# Antibody Recognition of an Archaeal Roadblock/LAMTOR2 Domain

Target, a Roadblock/LAMTOR2 domain-containing protein from Methanomicrobiales: MLKQILNKFLILHDVQAAIVIQENGEIIQSMKSGIMIKEELQEVIATIMLDSKKTAAQFGNASLSMVFVEFSDHFLILGPVMEEFYLVVIAKNTANIGQITYEMKKNQDAIVSLL
Starting binder, an antibody Fv with its heavy and light variable domains: VH: QVQLQESGAELVRPGASVKLSCKASGYTIAGYYVNWVKQRPGQGLEWIGNIFALWGTTNYNQKFKDKATLTVDKSSNTAYIQLSSPTSEDSAVYYCTRSYRKIQYWGQGTTLTVSA VL: DIQLTQSPALMSASPGEKVTMTCSASSSDVILYWYQQKPRSSPKPWIYLASNLTSGVPARFSGSGSGTSYSLTISSMEAEDAATYYCQQHLERPHTFGGGTKLELK

Predicted complex (target, then binder):
């Protein structure tokens, strides 16, 4: 069930991975296509989300929505699914960010139902 | 223990806007969806929409998009549904629900009666 | 929208009878829930993810199905099982419900 929903991201142009990860760094489900993901990415994702939450708190009651990290040739897109769970999409920098974020929001509550 | 406590029964005149509440206890509402469900007397269940409390992002069943407005007050841990320009068609029981990790909680329901 | 069609709309069963009711979906492999509702009460979560019993649901209940076809089965009817049963899908918005199956004690 969750694999099938995550596969909706892999069929998008230039998307290489879709990952549901818990705040503690535990991967709940990942789907990937031709990309090698090192174990250290889990800890890096957790650190990014923690620091992004702290940053959002500096703006009063602002809530974290999405985090975008651009490398020279890739994007890392992180969004909350629910308390303690995040959806992470990894794509080439030629990918359609708007299409990816639309699918992330569209499928959020279906992912919640499977957790 | 998680509970969703809904506001008490309401009797309103046609056209008088009404706001129903769903207070969460035993958890912090911010990290979860709150769903709203309508049931007319003797009828089935209809999903009105939901709100992701953290973002305030709403998703509406198209049937209810011009009728219902979903909001959350994170500081009071309470979700709301506001019904605009009520008619007799809006007389129903309104439930709030929350899903988390394959578990669902339902409020007791609020009966809304729109006087003829 | 994903339509859920429950069948039959109304059925009766004697104590001890096996009961089976169905929920057909217009899309494949939906995220399916079942609810039991008695008069003047809120719906009760009954079966989640098509086949898993909610805590406190008697072992005589079971859920099965995949693709577009799902069922709720009571292996041996008891008087307390008389209720209306609804299915709901969470795959796509709106999270539609089926029309319900009313189960009466014969």
């Amino acid at each position: 069930m969750l694999k099938q929903i995550l596969n909706k991201f892999l069929i998008l142009h230039d998307v290489q991975a879709a990952i549901v990860i818990q705040e503690n760094g535990e991967i709940i489900q990942s789907m990937k296509s031709g990309i090698m993901i090192k174990e250290e990415l889990q800890e890096v994702i957790a650190t990014i989300m923690l620091d992004s939450k702290k940053t959002a708190a500096q703006f009063g009651n602002a809530s974290l929505s999405m985090v975008f990290v651009e490398f020279s040739d890739h994007f890392l897109i992180l969004g909350p699914v629910m308390e303690e769970f995040y959806l992470v999409v990894i794509a080439k920098n030629t990918a359609n960010i708007g299409q990816i974020t639309y699918e992330m929001k569209k499928n959020q509550d279906a992912i919640v139902s499977l957790l | 223990q998680v509970q969703l406590q809904e506001s008490g029964a309401e009797l309103v005149r046609p056209g008088a806007s009404v706001k129903l509440s769903c207070k969460a206890s035993g958890y912090t509402i911010a990290g979860y969806y709150v769903n709203w469900v309508k049931q007319r007397p003797g009828q089935g269940l209809e999903w009105i929409g939901n709100i992701f409390a953290l973002w305030g992002t709403t998703n509406y069943n198209q049937k209810f998009k011009d009728k219902a407005t979903l909001t959350v007050d994170k500081s009071s841990n309470t979700a709301y549904i506001q019904l605009s320009s009520p008619t007799s068609e809006d007389s129903a029981v309104y439930y709030c629900t929350r899903s988390y990790r394959k578990i669902q909680y339902w409020g007791q329901g609020t009966t809304l009666t729109v006087s003829a | 929208d994903i339509q859920l069609t429950q069948s039959p709309a109304l059925m009766s069963a004697s104590p001890g009878e096996k009961v089976t009711m169905t929920c057909s979906a217009s899309s494949s492999d939906v995220i399916l829930y079942w609810y039991q509702q008695k008069p003047r009460s809120s719906p009760k979560p009954w079966i989640y993810l098509a086949s898993n019993l909610t805590s406190g649901v008697p072992a005589r209940f079971s859920g099965s199905g995949s693709g577009t076809s799902y069922s709720l089965t009571i292996s041996s009817m008891e008087a307390e099982d008389a209720a209306t049963y609804y299915c709901q899908q969470h795959l796509e918005r709106p999270h539609t419900f089926g029309g319900g199956t009313k189960l009466e004690l014969k």

The binding site combines a helix near the target's C-terminus, from Met104 to Leu114, with a neighbouring strand running from Gly79 to Met82 and on to Phe85. The loop from Ser63 to Met66 borders it, as do Met1 and Leu115 at the chain ends. The surface is mixed: Met82, Pro80, Val112 and Leu114 offer greasy patches, Glu83, Glu84 and Asp109 are acidic, and Lys105 and Lys106 are basic.

In the starting model, the heavy chain covers the strand, the loop and one face of the helix, while the light chain holds the helix end and Met1. Antibody residues are numbered sequentially along each chain.

Every structure and every binding outcome described here is computed, not measured. Each trial is compared with the reference, meaning the best-ranked design up to that point, which at first is the starting binder.

## Trial 1: heavy N50Q

If the heavy chain takes on N50Q, its predicted engagement with the target is severely impaired. The reference stays as it is. Asn50, in CDR-H2, hydrogen-bonds to target Asp109. Gln50 carries the same amide on a longer side chain, but the model finds no reliable placement for the variant, so its new contacts cannot be described. The extra length probably suits this position poorly.

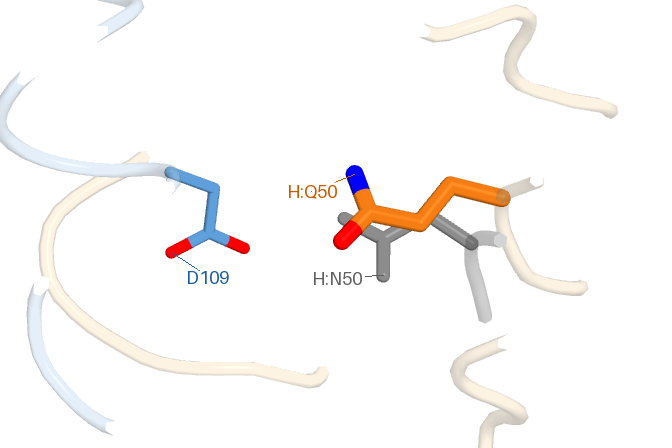
Heavy N50Q beside target Asp109, with the old side chain in gray, the new one in orange and the target in blue. Throughout, dashed lines are the polar contacts of just the one model drawn; the discussion ignores those that don't recur across predictions.

## Trial 2: light Y33K

The computed binding call for light Y33K is weakened relative to the reference, which is kept. Tyr33 lies in CDR-L1, and its side chain hydrogen-bonds to the backbone of target Ser113. Lysine replaces an aromatic ring and hydroxyl with a flexible, charged chain, a likely mismatch here. The variant's pose is too uncertain to show what Lys33 touches.

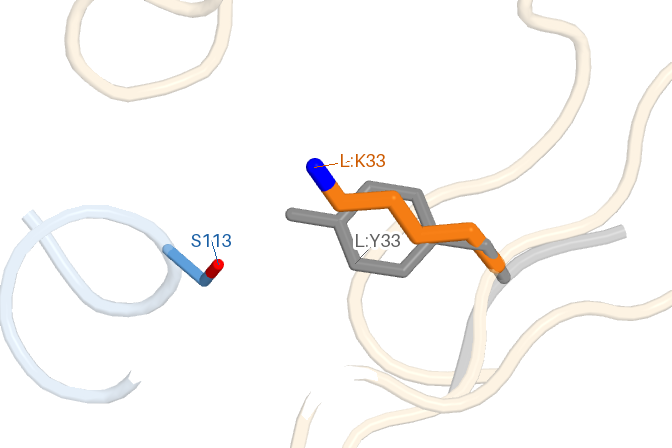
Light Y33K near target Ser113.

## Trial 3: heavy T28D + heavy G31L + light R93T

The predicted affinity of this triple variant, set against the reference, comes out far behind, and none of its substitutions is carried forward. In CDR-H1, Thr28 has no steady target contact, while Gly31 forms a backbone-to-backbone hydrogen bond with target Glu83. In CDR-L3, Arg93 pairs with the oppositely charged Asp109, hydrogen-bonds to the backbone of Lys105 and Lys106, and packs against Lys106. Threonine cannot supply that positive charge, which may contribute to the loss. The model gives no dependable view of the new contacts, and the trial cannot divide the blame.

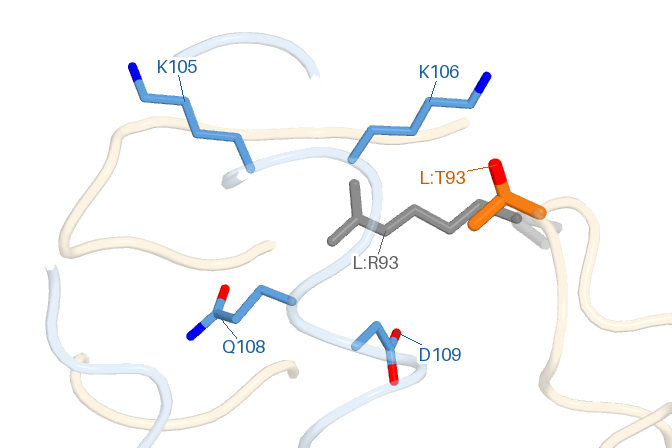
Light R93T, with target residues Lys105, Lys106, Gln108 and Asp109.

## Trial 4: light R93S

If the light chain takes on R93S, its engagement with the target is expected to be severely impaired. The reference again stands. This trial isolates the CDR-L3 position: Arg93 bridges to target Asp109 and reaches the backbone of Lys105 and Lys106, whereas serine is short and uncharged. Losing the positive charge opposite Asp109 is a plausible reason for the drop, although the variant has no trustworthy modelled pose.

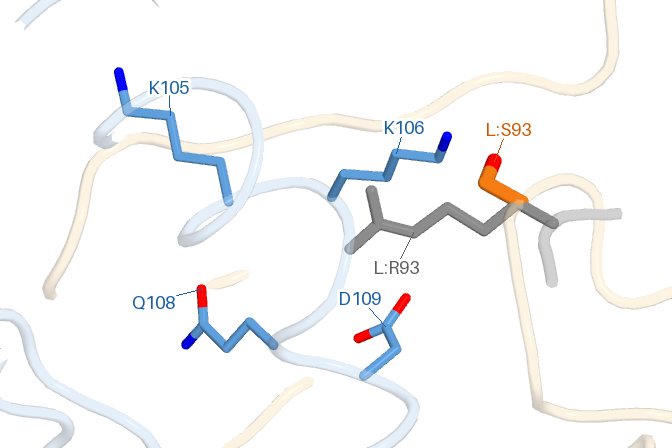
Light R93S, with target residues Lys105, Lys106, Gln108 and Asp109.

## Trial 5: heavy Y33F + heavy F52M + light T54A

The computed binding call for this combination is improved relative to the reference, so all three substitutions are carried forward. In CDR-H1, Phe33 gives up Tyr33's hydrogen bond to target Gln108 but still packs against Gln108, Asp109 and Val112. In CDR-H2, Met52 keeps the contact with Met82 and loses the one with Gln108. Light residue 54, in CDR-L2, has no steady target contact before or after. Nearby, heavy Trp55 shifts from Ser65 towards Met82, and light Arg93 now also packs on Asp109. Retaining an aromatic ring at heavy 33 probably preserves its packing, but the gain belongs to the set.

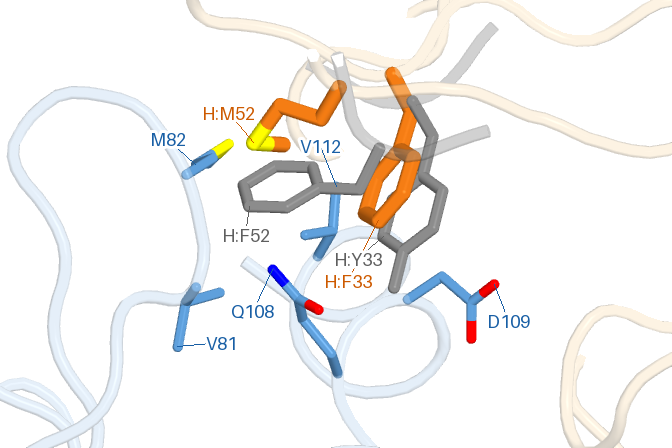
Heavy Y33F and F52M, with target residues Val81, Met82, Gln108, Asp109 and Val112.

## Trial 6: heavy F33S + heavy Y100H + light I31E

The predicted affinity of this variant, set against the reference, comes out far behind, and the reference is unchanged. Phe33 packs on target Gln108, Asp109 and Val112; Tyr100, in CDR-H3, packs on Met82; and light Ile31, in CDR-L1, packs on Met1, Ala110 and Leu114. Ser33 is much smaller, and Glu31 brings charge to a greasy patch, so lost hydrophobic packing is a likely factor. With no settled pose for the variant, the individual contributions remain unknown.

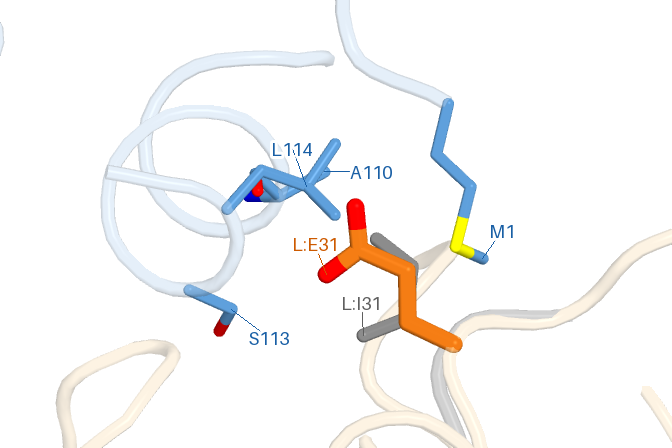
Light I31E laid onto the earlier design's pose, with target residues Met1, Ala110, Ser113 and Leu114.

## Trial 7: heavy L54V

If the heavy chain takes on L54V, its engagement with the target is predicted to be about preserved. The reference keeps Leu54. This CDR-H2 residue hydrogen-bonds to target Ser63 through its own backbone, not its side chain. In the variant that bond is absent, and Val54 makes only slight contact with Ser63 and Leu64. Leucine and valine are both hydrophobic, which may be why the exchange costs so little.

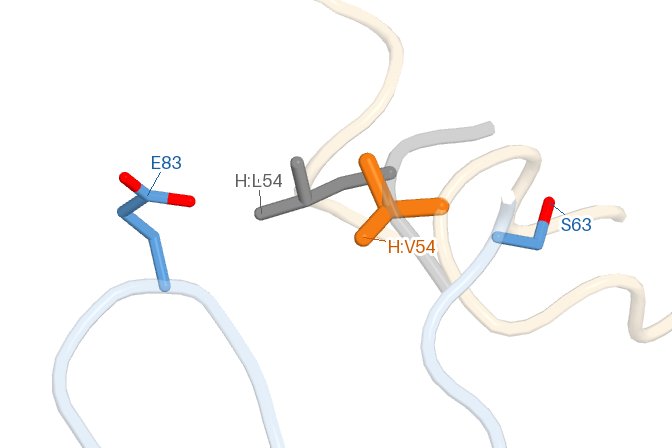
Heavy L54V, with target residues Ser63 and Glu83.

## Trial 8: light I31T

The computed binding call for light I31T is strongly weakened relative to the reference, which remains in place. Here the CDR-L1 position is tested alone. Ile31 lies against target Met1, Ala110 and Leu114. Threonine is also branched, but it is smaller and carries a polar hydroxyl, probably a poor exchange in this greasy pocket. Its actual contacts are unclear, because the model does not place the variant reliably.

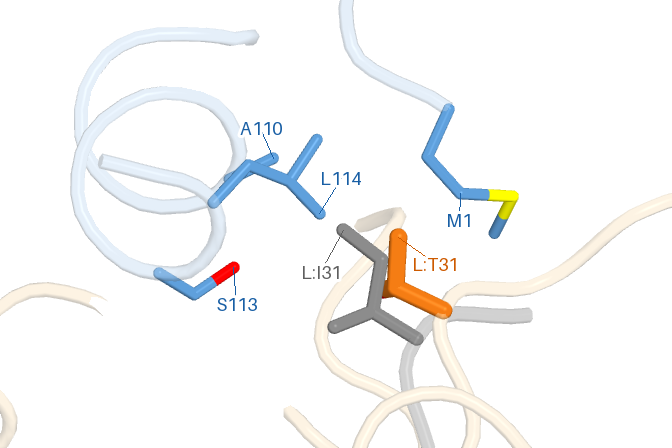
Light I31T, with target residues Met1, Ala110, Ser113 and Leu114.

## Trial 9: heavy M52A + heavy K102G + light R93N

The predicted affinity of this combination, set against the reference, comes out far behind, and nothing is carried forward. Met52 packs on target Met82, and Lys102, in CDR-H3, packs on Leu115. Light Arg93 pairs with Asp109, packs on it and hydrogen-bonds to the backbone of Lys105. All three replacements are shorter, and Asn93 also lacks arginine's charge, so reduced reach is a reasonable suspicion. The variant's contacts cannot be read with confidence, nor can one substitution be singled out.

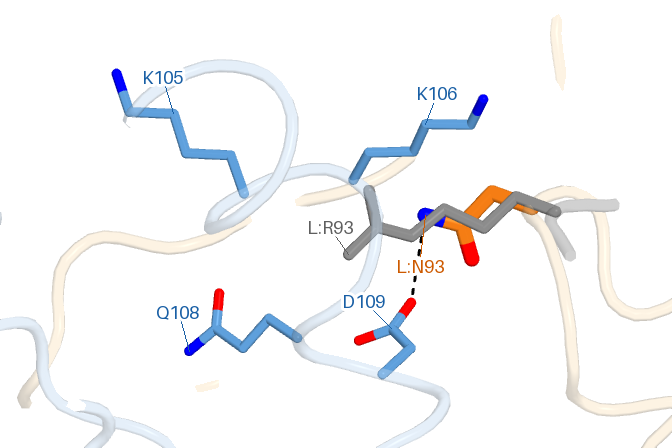
Light R93N, with target residues Lys105, Lys106, Gln108 and Asp109.

## Trial 10: light H90L

If the light chain takes on H90L, its predicted engagement with the target is enhanced, and Leu90 joins the reference. In CDR-L3, His90 hydrogen-bonds to target Ser113; Leu90 packs against the same residue instead. Light Leu49 also gains packing on Leu114, while heavy Trp55 loses its contact with Met82. A hydrophobic side chain probably suits this edge of the helix better than a polar one.

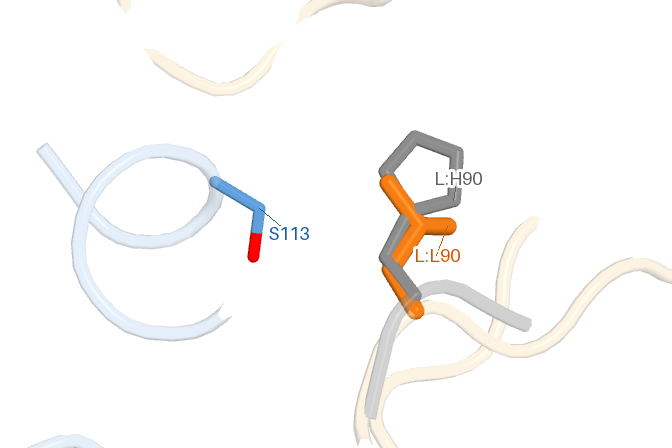
Light H90L against target Ser113.

## Trial 11: heavy G31K + heavy M52F + heavy S99L

The computed binding call for this trio is improved relative to the reference, and all three substitutions are retained. Lys31 keeps glycine's backbone-to-backbone hydrogen bond with target Glu83 and adds packing on it. Phe52 returns to the starting residue and packs on Pro80, Met82 and Gln108, where Met52 had only loose contacts. In CDR-H3, Leu99 packs on Ser113, which Ser99 only grazed. Tyr32 gains a hydrogen bond to Glu83 but loses packing on Met82, and Trp55 now reaches Gly79 and Met104. Larger side chains probably fill the interface better, though their shares of the gain are not separated.

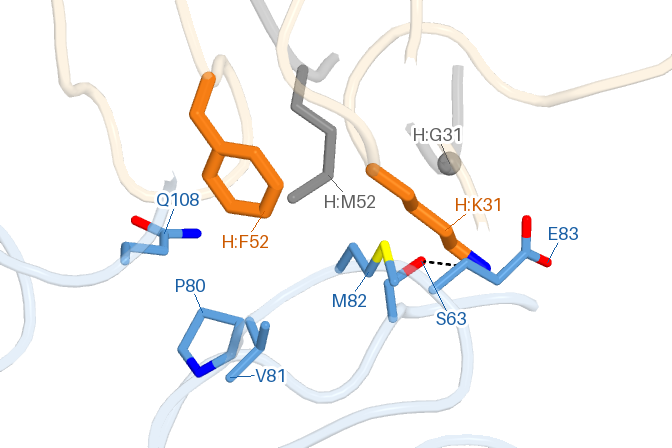
Heavy M52F and G31K, with target residues Ser63, Pro80, Val81, Met82, Glu83 and Gln108.

## Trial 12: heavy F52M + heavy L99E + light V30R

The predicted affinity of this variant, set against the reference, comes out far behind, so Phe52, Leu99 and light Val30 stay. Met52 still packs on target Met82 but loses Pro80 and Gln108. Glu99 retains packing on Ser113 and even adds a hydrogen bond to it. In CDR-L1, residue 30 makes only marginal contact with Met1 in either form. Around them, Lys31 exchanges its backbone hydrogen bond with Glu83 for a salt bridge, and Trp55 loses Met104. The narrower packing of Met52 may contribute, but these contacts do not fully explain so large a drop.

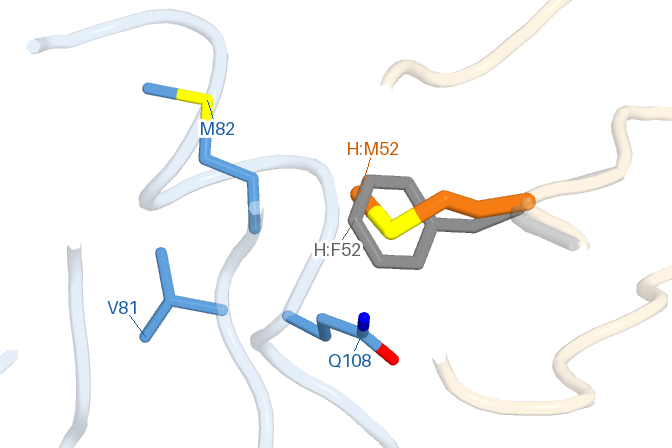
Heavy F52M, with the old binder laid onto the new pose and target residues Val81, Met82 and Gln108 shown.

## Trial 13: heavy Y32R + heavy F33T + light R93Q

If the binder takes on these three substitutions, its engagement with the target is predicted to be impaired. The reference is kept. Arg32 forms a salt bridge with target Glu83 in place of Tyr32's hydrogen bond and packing. Thr33 hydrogen-bonds to Gln108 but loses Phe33's packing on Gln108, Asp109 and Val112. Light Gln93 keeps only a hydrogen bond to Asp109, without arginine's salt bridge or its hold on Lys105 and Lys106. Heavy Arg101 also loses a salt bridge with Glu84. The new polar contacts probably do not repay the lost packing and charge pairing, but the effects remain combined.

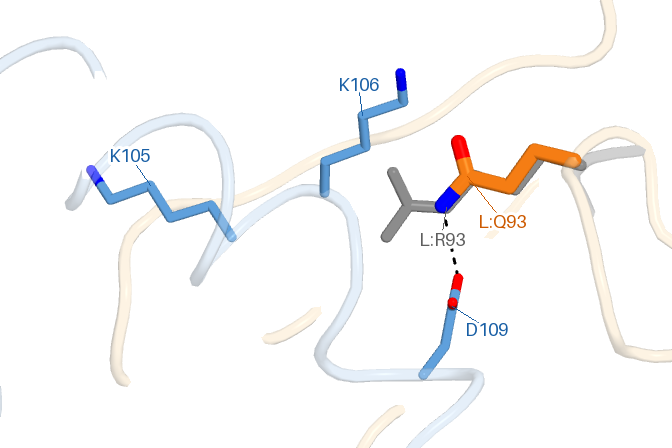
Light R93Q, with target residues Lys105, Lys106 and Asp109.

## Trial 14: heavy F33M + heavy T57S + heavy Y100E

The computed binding call for this combination is strongly weakened relative to the reference, which does not change. Met33 still packs on target Gln108 and Asp109 but loses Val112. Ser57, in CDR-H2, drops Thr57's packing on Lys105. Glu100 has no steady contact, whereas Tyr100 packs on Met82 and Phe85 and hydrogen-bonds to Glu84. Placing an acid near acidic Glu84 is probably unfavourable, though the trial cannot isolate its cost.

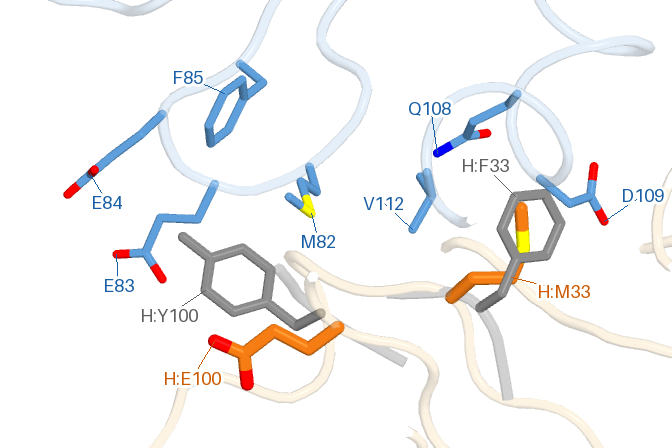
Heavy F33M and Y100E, with target residues Met82, Glu83, Glu84, Phe85, Gln108, Asp109 and Val112.

## Trial 15: heavy Y100H

The predicted affinity of heavy Y100H, set against the reference, comes out behind, and Tyr100 is retained. Tested alone, His100 only brushes target Met82, losing tyrosine's packing on Phe85 and its hydrogen bond to Glu84. Arg101's salt bridge with Glu84 disappears as well, while Trp55 gains a hydrogen bond to Ser65. Histidine's smaller ring probably fills this part of the site less well.

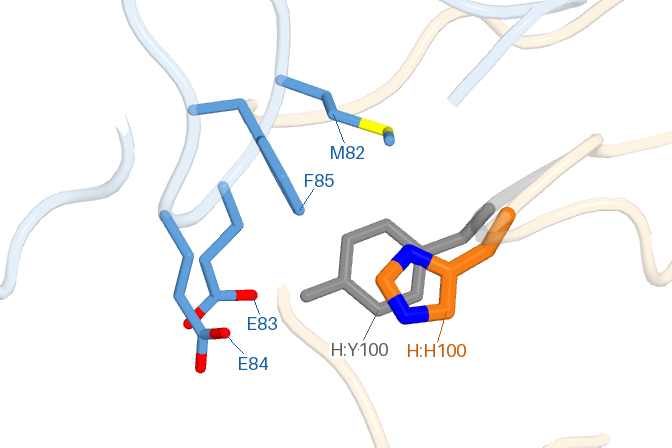
Heavy Y100H, with target residues Met82, Glu83, Glu84 and Phe85.

## Trial 16: heavy Y32H

If the heavy chain takes on Y32H, its engagement with the target is predicted to be enhanced, and His32 enters the reference. Both Tyr32 and His32, in CDR-H1, hydrogen-bond to target Glu83 and pack on it. The listed contacts are the same in kind, so they do not explain the gain.

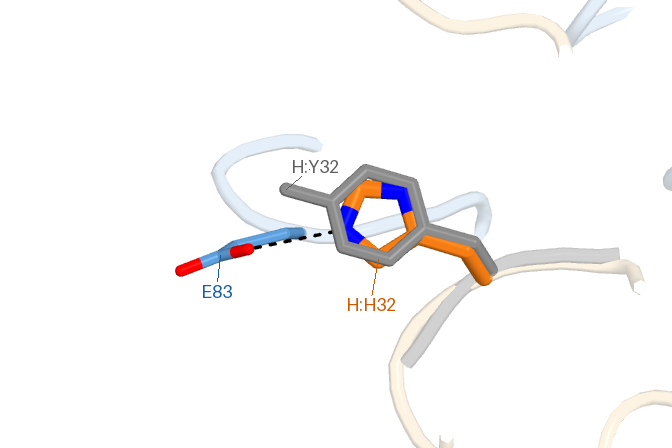
Heavy Y32H beside target Glu83.

## The final design

The last reference is the best design overall, and it is predicted to bind far better than the starting binder. It carries heavy G31K, Y32H, Y33F and S99L with light T54A and H90L; heavy residue 52 is phenylalanine, as at the start.

Final binder, heavy and light variable domains: VH: QVQLQESGAELVRPGASVKLSCKASGYTIAKHFVNWVKQRPGQGLEWIGNIFALWGTTNYNQKFKDKATLTVDKSSNTAYIQLSSPTSEDSAVYYCTRLYRKIQYWGQGTTLTVSA VL: DIQLTQSPALMSASPGEKVTMTCSASSSDVILYWYQQKPRSSPKPWIYLASNLASGVPARFSGSGSGTSYSLTISSMEAEDAATYYCQQLLERPHTFGGGTKLELK

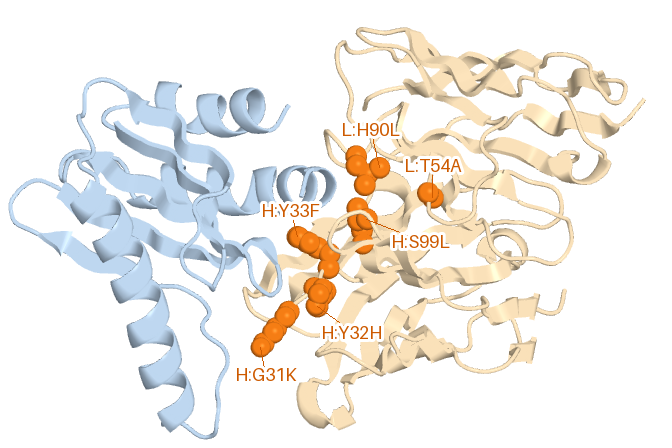
The whole final complex, with the target in pale blue, the binder in pale orange and the side chains that differ from the start as orange spheres.

## What this target wants from a binder

The predictions favor a greasy heavy-chain core framed by a few well-placed polar contacts. Aromatic residues suit heavy 33 and 52, which pack across the target's strand and helix. Serine, threonine and methionine at 33 appear only in weakened combinations. Methionine at 52 occurs in both improved and weakened sets, so phenylalanine is a preference rather than a rule. Heavy 100 favors tyrosine, which combines packing on Met82 and Phe85 with hydrogen bonding at Glu84; histidine alone is predicted to be worse.

Heavy Asn50 should keep its length as well as its amide, to meet Asp109. Beside Glu83, histidine at heavy 32 is favored, and lysine at 31 is promising, though it was never tested alone. Leucine at heavy 99 has the same limitation. Heavy 54 tolerates leucine or valine.

On the light chain, Arg93 is the clearest charged requirement: serine alone is strongly disfavored, and threonine, asparagine and glutamine all occur in weakened combinations. Ile31 should stay hydrophobic against Met1, Ala110 and Leu114, Tyr33 should remain in place of lysine, and leucine is preferred to histidine at 90.

The predictions therefore advise against removing the positive charge opposite Asp109, putting polar groups into the pocket around Leu114, or trimming the aromatic side chains over Met82. They also suggest caution with acids near Glu84. A new hydrogen bond or salt bridge is not enough by itself to justify giving up broad packing.